Engineer: Our antibody Fv covers a largely helical surface, with adjoining loops, on cytochrome b-c1 complex subunit 7 from Aculeata.

The target sequence is MFTVRKLAFELSGYNKYGVYTHDMIDYTDPVVREALRRLPKDMLDARNFRIIRAMQLNFLKTYLPREKWVTFEQDLEYRYLGQYIKEIEAERAEIQKFGCLNYSDTDWPADKPI

The starting binder is VH: EVKLVESGGGLVKPGGSLKLSCAASGFSFVLSILSWVRQTPEKRLEWVVSIDFFDVAFYLDSVKGRFTVSRDNARNILYLQMTSLRSEDTAMYFCARVKYIGENLYKVMDVWGAGTSVTVSS VL: DVLMTQTPLSLPVSLGDQASISCRSSQTLLEDDGINYLDWFLQKPGQSPKLLIYKASNRYSGVPDRFSGSGSGTDFTLKISRVEAEDLGVYYCFQSYDLQPTFGGGTKLEIK

A model of the two together, with the target as the first chain:
């Protein structure tokens, strides 16, 4: 049962600031940025609050009370961007398919290696 | 465009010290996991250290206590302070961004710099 | 520590041939979530490594479909259906299952 993944989560320490893994995703990624745009406003506001609080706690070098720490199990159950990412990736794959036939694919570097 | 540029490599004697830098652009540096990976002259790749955006770091056992990773979020620079250098630390040092990918949020080292060379020799 | 063993160490090919590279881990890389924590990188001459495959079988963005990964648990394979000149270089497998991630020793793909 996820022994190594759970240990890694607990050793990372960000759970003590009350954030979930999905709070930590790089929002400059186009897929993630679109996922956040689709996210219900209340969930987005709650996410922004958790991030701001975490940044303040990190600056002050302190943690939340232990009862407010995110557990591995809670994090595993609250992967709230997953459905949006899945949908967006499917949509982009469809656009790529038809764009290769007749459409312009602006701002998307489809052929550049990283 | 996501970009990483290492610098600070050079020739140093055993027991010496060296500080590597990795300048980053094109992504949210403050919210990123970053790694140092080295390549020995024999072309073997070794992960050295990873640091999360809260400055929690995990080190390769052989460098623990001698190497310190840190980050300057204001300048978007990742550092590797190396001390008590040994001949086996001779390598090309790359920095890499760790990105979450897909609905599973699997972590990958998707962008690497070009590397900076460190030679530890008498 | 997780030992990653690649075979062959060197793989000479002619352009257009199929190539097959093996990676074996000293312990399972398959987690309870059904994910194999195994990636493949290509390092072309004079370049840094580039991600090709993640989760054993998923091609990273921009990677041609002639590359395919397979395997599970301890045994993994990277296949290139028709080798092109741009595919030459050293291929590394990489495990991130353990807290100390490790690379395989590399397989050099080169022209006969």
């Amino acid at each position: 049962m996820f022994t190594v993944r759970k240990l890694a989560f607990e050793l990372s320490g960000y759970n003590k600031y009350g954030v979930y893994t999905h709070d930590m995703i790089d929002y400059t990624d186009p897929v993630v940025r679109e996922a956040l745009r689709r996210l219900p406003k209340d969930m987005l506001d709650a996410r922004n609050f958790r991030i701001i609080r975490a940044m303040q706690l990190n600056f002050l070098k302190t943690y939340l009370p232990r009862e407010k720490w995110v557990t591995f199990e809670q994090d595993l159950e609250y992967r709230y961007l997953g459905q949006y990412i899945k949908e967006i990736e499917a949509e982009r794959a469809e656009i790529q398919k038809f764009g290769c036939l007749n459409y312009s694919d602006t701002d998307w570097p489809a052929d550049k290696p990283i | 465009e996501v970009k990483l540029v290492e610098s600070g490599g050079g020739l140093v004697k055993p027991g010496g010290s060296l500080k590597l830098s990795c300048a980053a652009s094109g992504f949210s540096f403050v919210l990123s996991i970053l790694s140092w990976v080295r390549q020995t002259p024999e072309k073997r790749l070794e992960w050295v250290v990873s640091i999360d955006f809260f400055d929690v770091a995990f080190y390769l056992d052989s460098v623990k206590g001698r190497f310190t990773v840190s980050r300057d979020n204001a300048r978007n620079i990742l550092y590797l302070q190396m001390t008590s250098l040994r001949s086996e630390d001779t390598a090309m040092y790359f920095c890499a961004r760790v990105k979450y990918i897909g609905e599973n949020l699997y972590k990958v080292m998707d962008v690497w710099g070009a590397g900076t060379s460190v030679t530890v020799s008498s | 520590d997780v030992l990653m063993t690649q075979t062959p160490l060197s793989l000479p090919v002619s352009l257009g041939d199929q190539a097959s590279i093996s990676c074996r881990s000293s312990q399972t890389l398959l987690e309870d979530d059904g994910i194999n924590y195994l990636d493949w990188f290509l390092q072309k001459p004079g370049q840094s490594p580039k991600l090709l495959i993640y989760k054993a079988s998923n091609r990273y963005s921009g990677v041609p479909d002639r590359f395919s990964g397979s395997g599970s648990g301890t045994d993994f394979t990277l296949k290139i259906s028709r080798v092109e000149a741009e595919d030459l270089g050293v291929y590394y497998c990489f495990q991130s299952y353990d807290l100390q991630p490790t690379f395989g020793g590399g397989t050099k793909l080169e022209i006969k």

Analyst: All structures and binding changes here are computed, not measured. Numbering is sequential along each chain. H: and L: mark the heavy and light chains, and unprefixed residues are the target's. The reference is the best design so far.

Engineer: H:Ser28 grazes Asp26 and Thr28, L:Tyr37 rests against Arg5, and L:Tyr60 has no stable contact. With H:S28N, L:Y37R and L:Y60N, does the predicted hold change?

Analyst: Yes, it weakens sharply, with no reliable pose. The new arginine may repel Arg5, but no mutation is isolated.

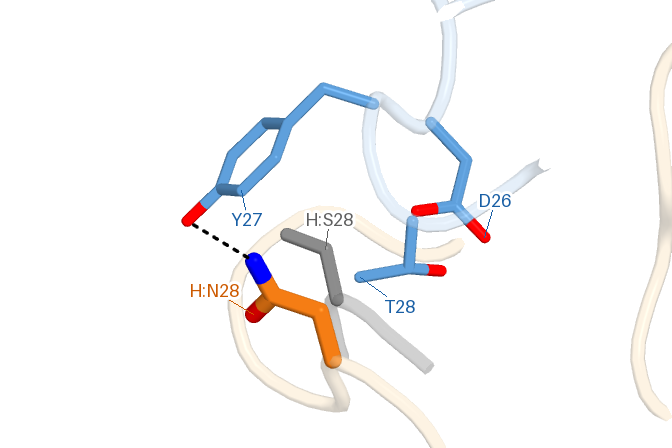
H:S28N near Asp26, Tyr27 and Thr28, with the old side chain gray, the new one orange and the target blue. Here and below, any dashes link polar atoms that lie close in one sampled model; the description keeps to bonds found in a majority of the models.

Engineer: L:Glu31 contacts Phe2 and salt-bridges Arg5, H:Asn104 brushes Arg79, and H:Ile101 makes no lasting contact. Summarise the predicted effect of H:I101T, H:N104D and L:E31D.

Analyst: Greatly reduced binding, and the placement is uncertain. Aspartate may be too short to reach Arg5, though the other mutations could contribute.

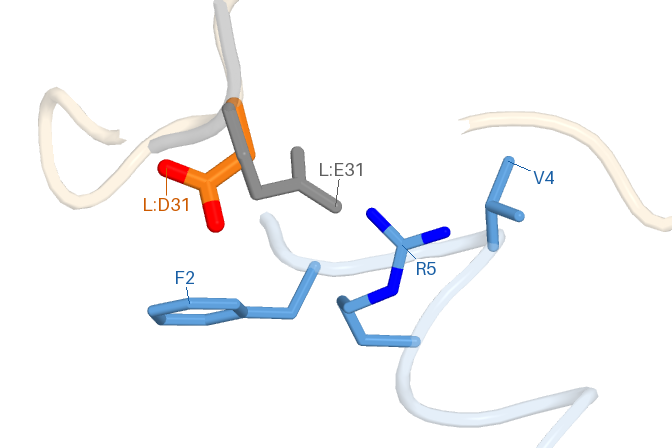
L:E31D, overlaid on the earlier pose, beside Phe2, Val4 and Arg5.

Engineer: H:Gly102 skims Ile85 and Glu89, while L:Asp32 touches Met1 and Phe2, hydrogen-bonding to the latter's backbone. Does H:G102N with L:D32P help or hurt?

Analyst: It hurts the prediction badly, leaving no trustworthy pose. Proline cannot reproduce that bond, and replacing glycine may strain CDR-H3.

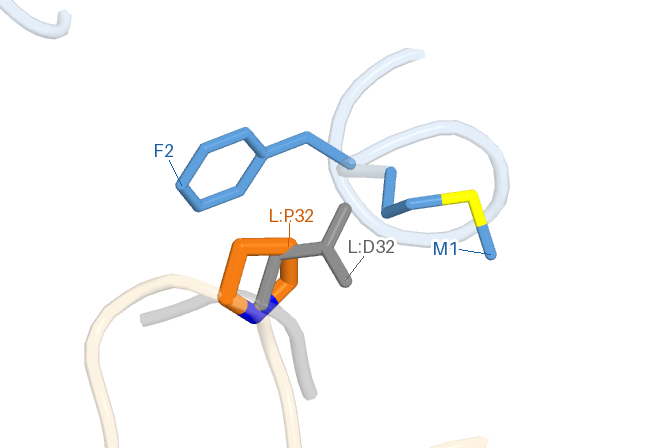
L:D32P beside Met1 and Phe2.

Engineer: H:Phe54 nestles among Tyr14, Tyr17, Met24, Ala54 and Asn58. Does H:F54W outperform the reference?

Analyst: No, they are predicted to perform alike. Tryptophan keeps the same partners, so this patch apparently tolerates a larger ring without rewarding it.

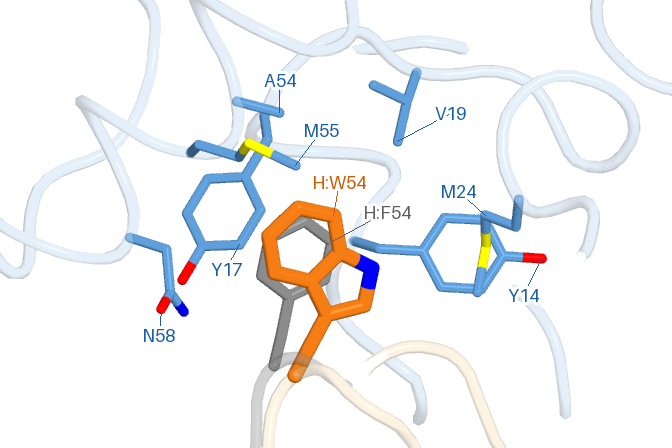
H:F54W among Tyr14, Tyr17, Met24, Ala54 and Asn58.

Engineer: L:Tyr60 has no regular partner on the target. Does L:Y60F change the hold?

Analyst: Not really, in the prediction. Phenylalanine finds no partner either, so the hydroxyl seems dispensable.

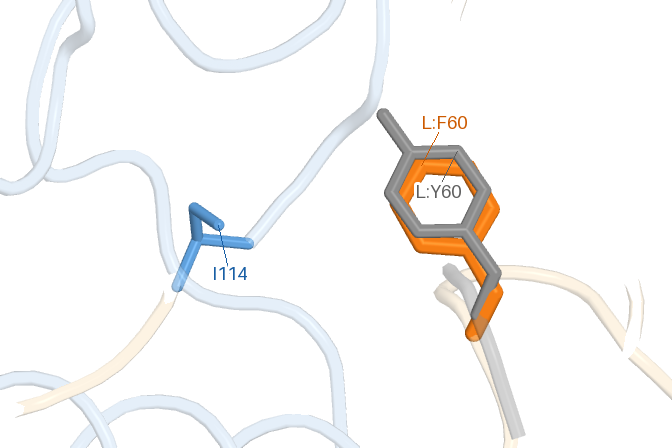
L:Y60F shown with Ile114.

Engineer: H:Tyr100 lies against Thr21. What does H:Y100F do to binding?

Analyst: Predicted binding drops steeply, and no dependable pose emerges. Only a hydroxyl is removed, and the contacts don't explain the loss.

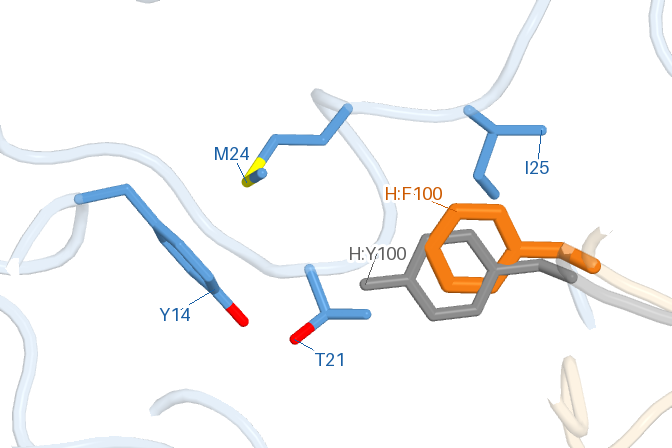
H:Y100F near Tyr14, Thr21, Met24 and Ile25.

Engineer: H:Glu103 leans on Gly82 and Lys86. How does H:E103Y rate?

Analyst: Neutral, as modelled. Tyrosine keeps both and adds Ile85, while H:Leu105 picks up Thr21. A negative charge seems unnecessary here. We are still on the starting design.

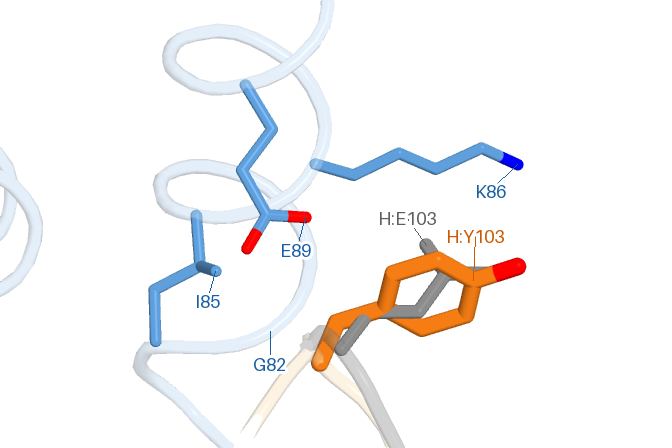
H:E103Y beside Gly82, Ile85, Lys86 and Glu89.

Engineer: H:Phe27 grazes Asp26 and Thr28, and H:Val56 sits against Ser12. Does H:F27L with H:V56T beat the reference?

Analyst: Yes, predicted binding improves, and this becomes the reference. Leucine makes no consistent contact, while threonine stays against Ser12 and hydrogen-bonds to its backbone. That bond may help, though neither mutation is tested alone.

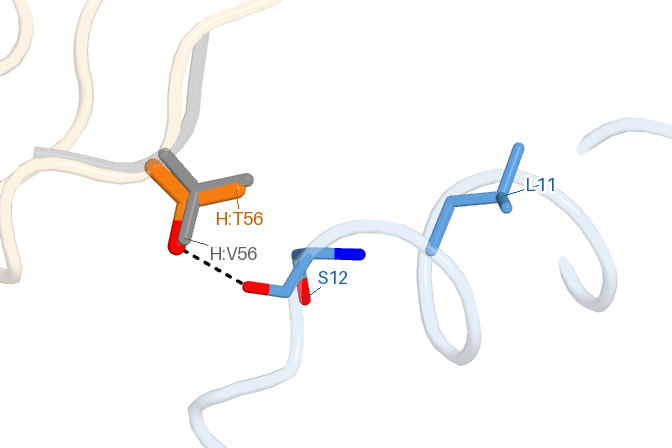
H:V56T beside Leu11 and Ser12.

Engineer: H:Leu31 touches Tyr27, H:Thr56 bonds to Ser12, and H:Glu103 meets Gly82 and Lys86. Do H:L31F, H:T56Y and H:E103Y together alter the hold?

Analyst: Yes, it is predicted to hold better, and all three carry forward. H:Phe31 spans Met24, Asp26, Tyr27, Ile51 and Met55, and H:Phe53 gains Tyr14. Both tyrosines keep their predecessors' neighbours, but the Ser12 hydrogen bond goes, as does a salt bridge from H:Arg97 to Asp26. Filling the largely hydrophobic patch around H:Phe31 plausibly outweighs those losses, though credit is shared.

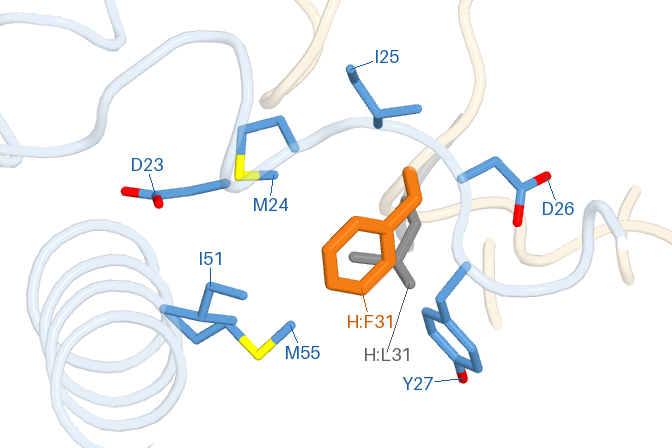
H:L31F among Met24, Asp26, Tyr27, Ile51 and Met55.

Engineer: H:Tyr56 rests on Ser12. Sum up H:Y56W.

Analyst: Essentially unaltered predicted binding, so tyrosine stays. Tryptophan also reaches Gly13 and Tyr63, but wider contact need not mean a better fit.

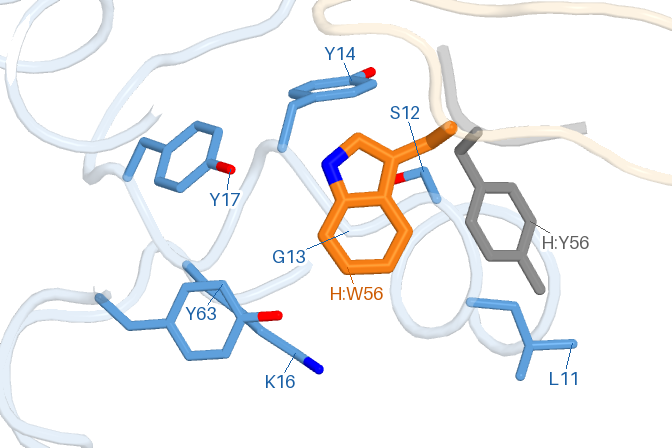
H:Y56W near Ser12, Gly13 and Tyr63.

Engineer: H:Leu27 now brushes Asp26 and Thr28, H:Val30 skims Met24 and Met55, and L:Glu31 engages Phe2 and Arg5. How do you rate H:L27F, H:V30M and L:E31D together?

Analyst: They hurt predicted binding. Phenylalanine remains peripheral, methionine settles against Met55, and H:Tyr103 gains Ile85, while H:Phe31 loses Asp26. Aspartate only grazes Met1, so the missing Arg5 salt bridge is a likely cause.

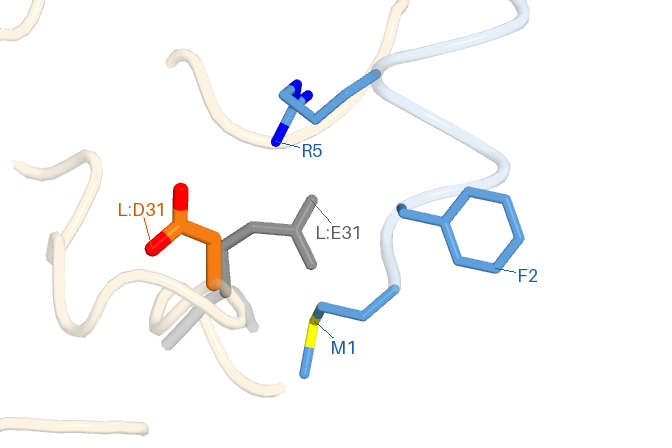
L:E31D near Met1, Phe2 and Arg5.

Engineer: H:Tyr103 covers Gly82 and Lys86; H:Leu105 touches Thr21, His22, Ile25 and Arg79; and L:Tyr37 meets Arg5. Do H:Y103N, H:L105E and L:Y37N outperform the reference?

Analyst: No, the design is predicted to fall far behind and cannot be placed reliably. Small or charged polar groups replace hydrophobic surface, probably undermining the packing.

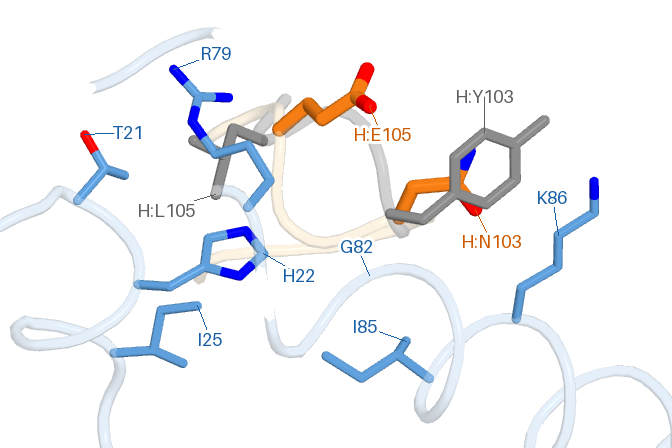
H:L105E and H:Y103N near Thr21, His22, Ile25, Arg79, Gly82 and Lys86.

Engineer: H:Gly26 grazes Thr28, H:Phe53 contacts Tyr14 and Met24, and H:Tyr100 touches Thr21 and Ile25. With H:G26S, H:F53Y and H:Y100F, is the hold different?

Analyst: It is predicted to be about the same, so the reference stands. Serine makes no stable contact, H:Tyr53 trades Tyr14 for Met55, and H:Phe100 keeps only Thr21. Nearby, H:Phe31 exchanges Asp26 for Ile25, H:Val30 gains Tyr27 and H:Tyr103 gains Ile85. The earlier cost of H:Y100F seems to depend on its surroundings.

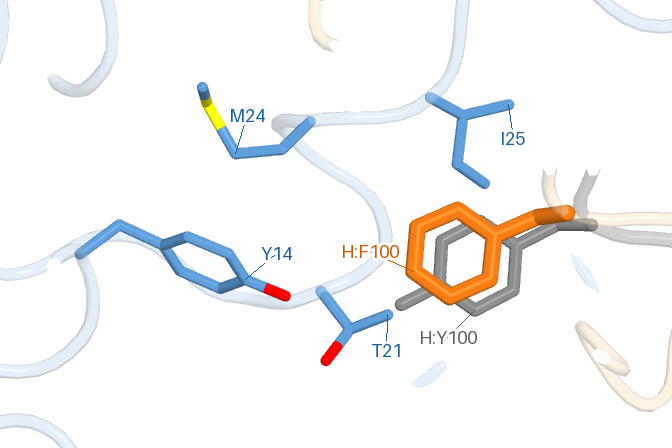
H:Y100F with Tyr14, Thr21, Met24 and Ile25.

Engineer: H:Phe53 still lies against Tyr14 and Met24. What follows from H:F53W alone?

Analyst: Enhanced predicted binding, making this the reference. Tryptophan keeps both, adds Thr21 and hydrogen-bonds to the Met24 backbone. Its larger ring and NH donor probably suit a hydrophobic site with an available carbonyl.

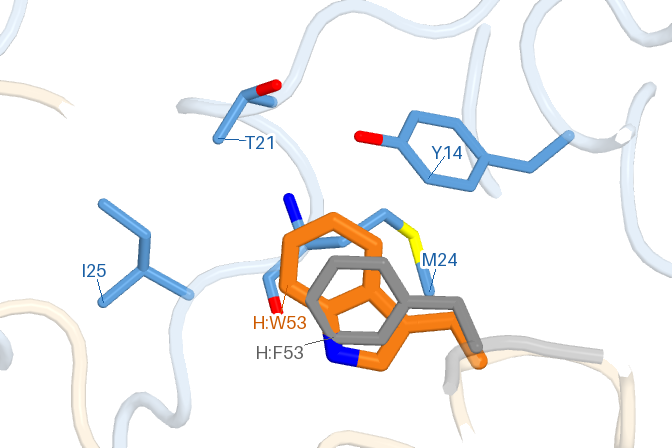
H:F53W among Tyr14, Thr21, Met24 and Ile25.

Engineer: H:Trp53 holds those contacts, H:Tyr56 covers Ser12 and Gly13, and L:Glu31 pairs with Arg5. Rate H:W53F, H:Y56T and L:E31D together.

Analyst: They hurt the prediction severely, with no credible pose. Both heavy-chain residues worked in an earlier reference, which casts suspicion on aspartate, although giving up tryptophan probably costs too.

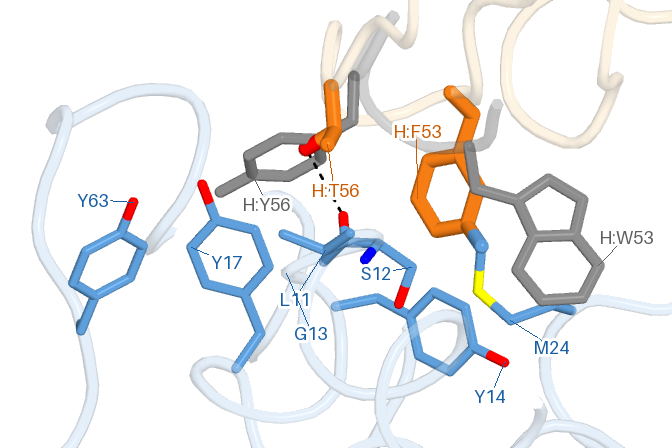
H:W53F and H:Y56T near Ser12, Gly13, Tyr14 and Met24.

Engineer: Given H:Trp53's contacts with Tyr14, Thr21 and Met24, does H:W53K outperform the reference?

Analyst: No, predicted binding is far weaker. Lysine touches Met24 and bonds to the Asp23 backbone, but loses Tyr14 and Thr21. H:Ser28 also loses Tyr27. H:Arg97 bridging to Asp26 and H:Leu105 reaching Ile25 don't compensate, suggesting that this site needs a ring.

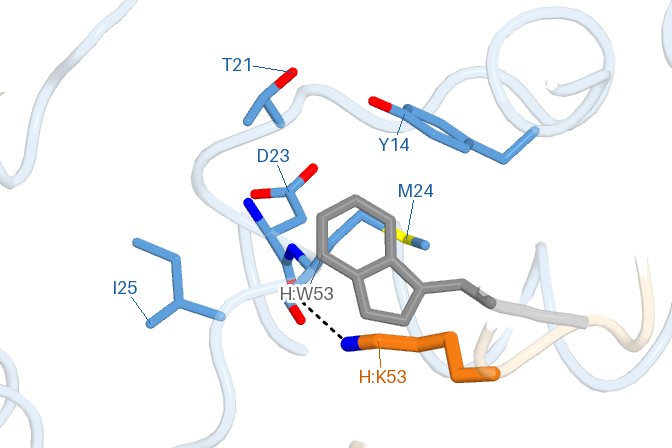
H:W53K near Tyr14, Thr21, Asp23 and Met24.

Engineer: H:Ser28 touches Tyr27 and bonds through its backbone to Asp26, H:Ser32 also hydrogen-bonds to Asp26, and H:Tyr56 covers Ser12 and Gly13. Do H:S28I, H:S32Y and H:Y56F change the hold?

Analyst: Yes, much of the predicted hold is lost. Isoleucine merely brushes Tyr27 and Thr28, and H:Tyr32 has no stable partner, so both Asp26 bonds vanish. H:Phe56 adds Tyr14, Tyr17 and Tyr63, and H:Leu105 gains Ile25, but H:Trp53 loses Tyr14, Thr21 and its backbone bond. Bulk replacing the serines may shift the loops, or H:Phe56 may disturb the tryptophan.

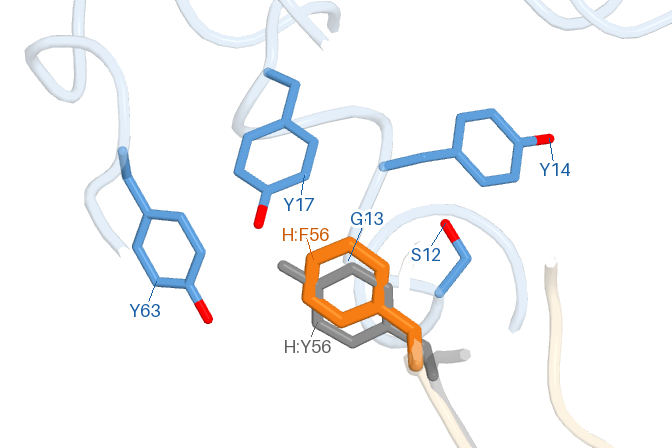
H:Y56F near Ser12, Gly13, Tyr14, Tyr17 and Tyr63.

Engineer: Which design is best overall?

Analyst: The one carrying H:F27L, H:L31F, H:F53W, H:V56Y and H:E103Y. It is predicted to bind far better than the start, with a confidently modelled interface.

Its sequence is VH: EVKLVESGGGLVKPGGSLKLSCAASGLSFVFSILSWVRQTPEKRLEWVVSIDWFDYAFYLDSVKGRFTVSRDNARNILYLQMTSLRSEDTAMYFCARVKYIGYNLYKVMDVWGAGTSVTVSS VL: DVLMTQTPLSLPVSLGDQASISCRSSQTLLEDDGINYLDWFLQKPGQSPKLLIYKASNRYSGVPDRFSGSGSGTDFTLKISRVEAEDLGVYYCFQSYDLQPTFGGGTKLEIK

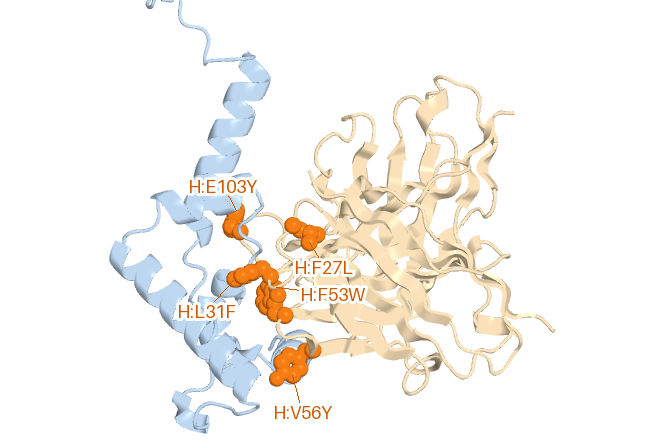
The final complex, with the target pale blue, the binder pale orange and side chains differing from the start as orange spheres.

Engineer: What does this target want from a binder?

Analyst: The predictions favor aromatics around Met24: H:Phe31 toward Ile51 and Met55, phenylalanine or tryptophan at H:54, and H:Trp53, with its backbone hydrogen bond and a gain shown in isolation. Tyrosine or tryptophan at H:56 covers Ser12, alongside H:Phe58. H:Tyr100 and H:Leu105 meet Thr21, while H:103 accepts glutamate or tyrosine.

Around that core, they favor keeping H:Ser28 and H:Ser32 at Asp26, H:Lys99 paired with Asp29, and L:Glu31 and L:Tyr37 at Arg5. L:Tyr97 and L:Leu99 cover the helix around Val4.

They argue against lysine at H:53 and, depending on context, phenylalanine at H:100. Shortening L:Glu31, replacing L:Tyr37 or L:Asp32, enlarging the serines and charging H:105 also look risky, although those mutations appear only in combinations.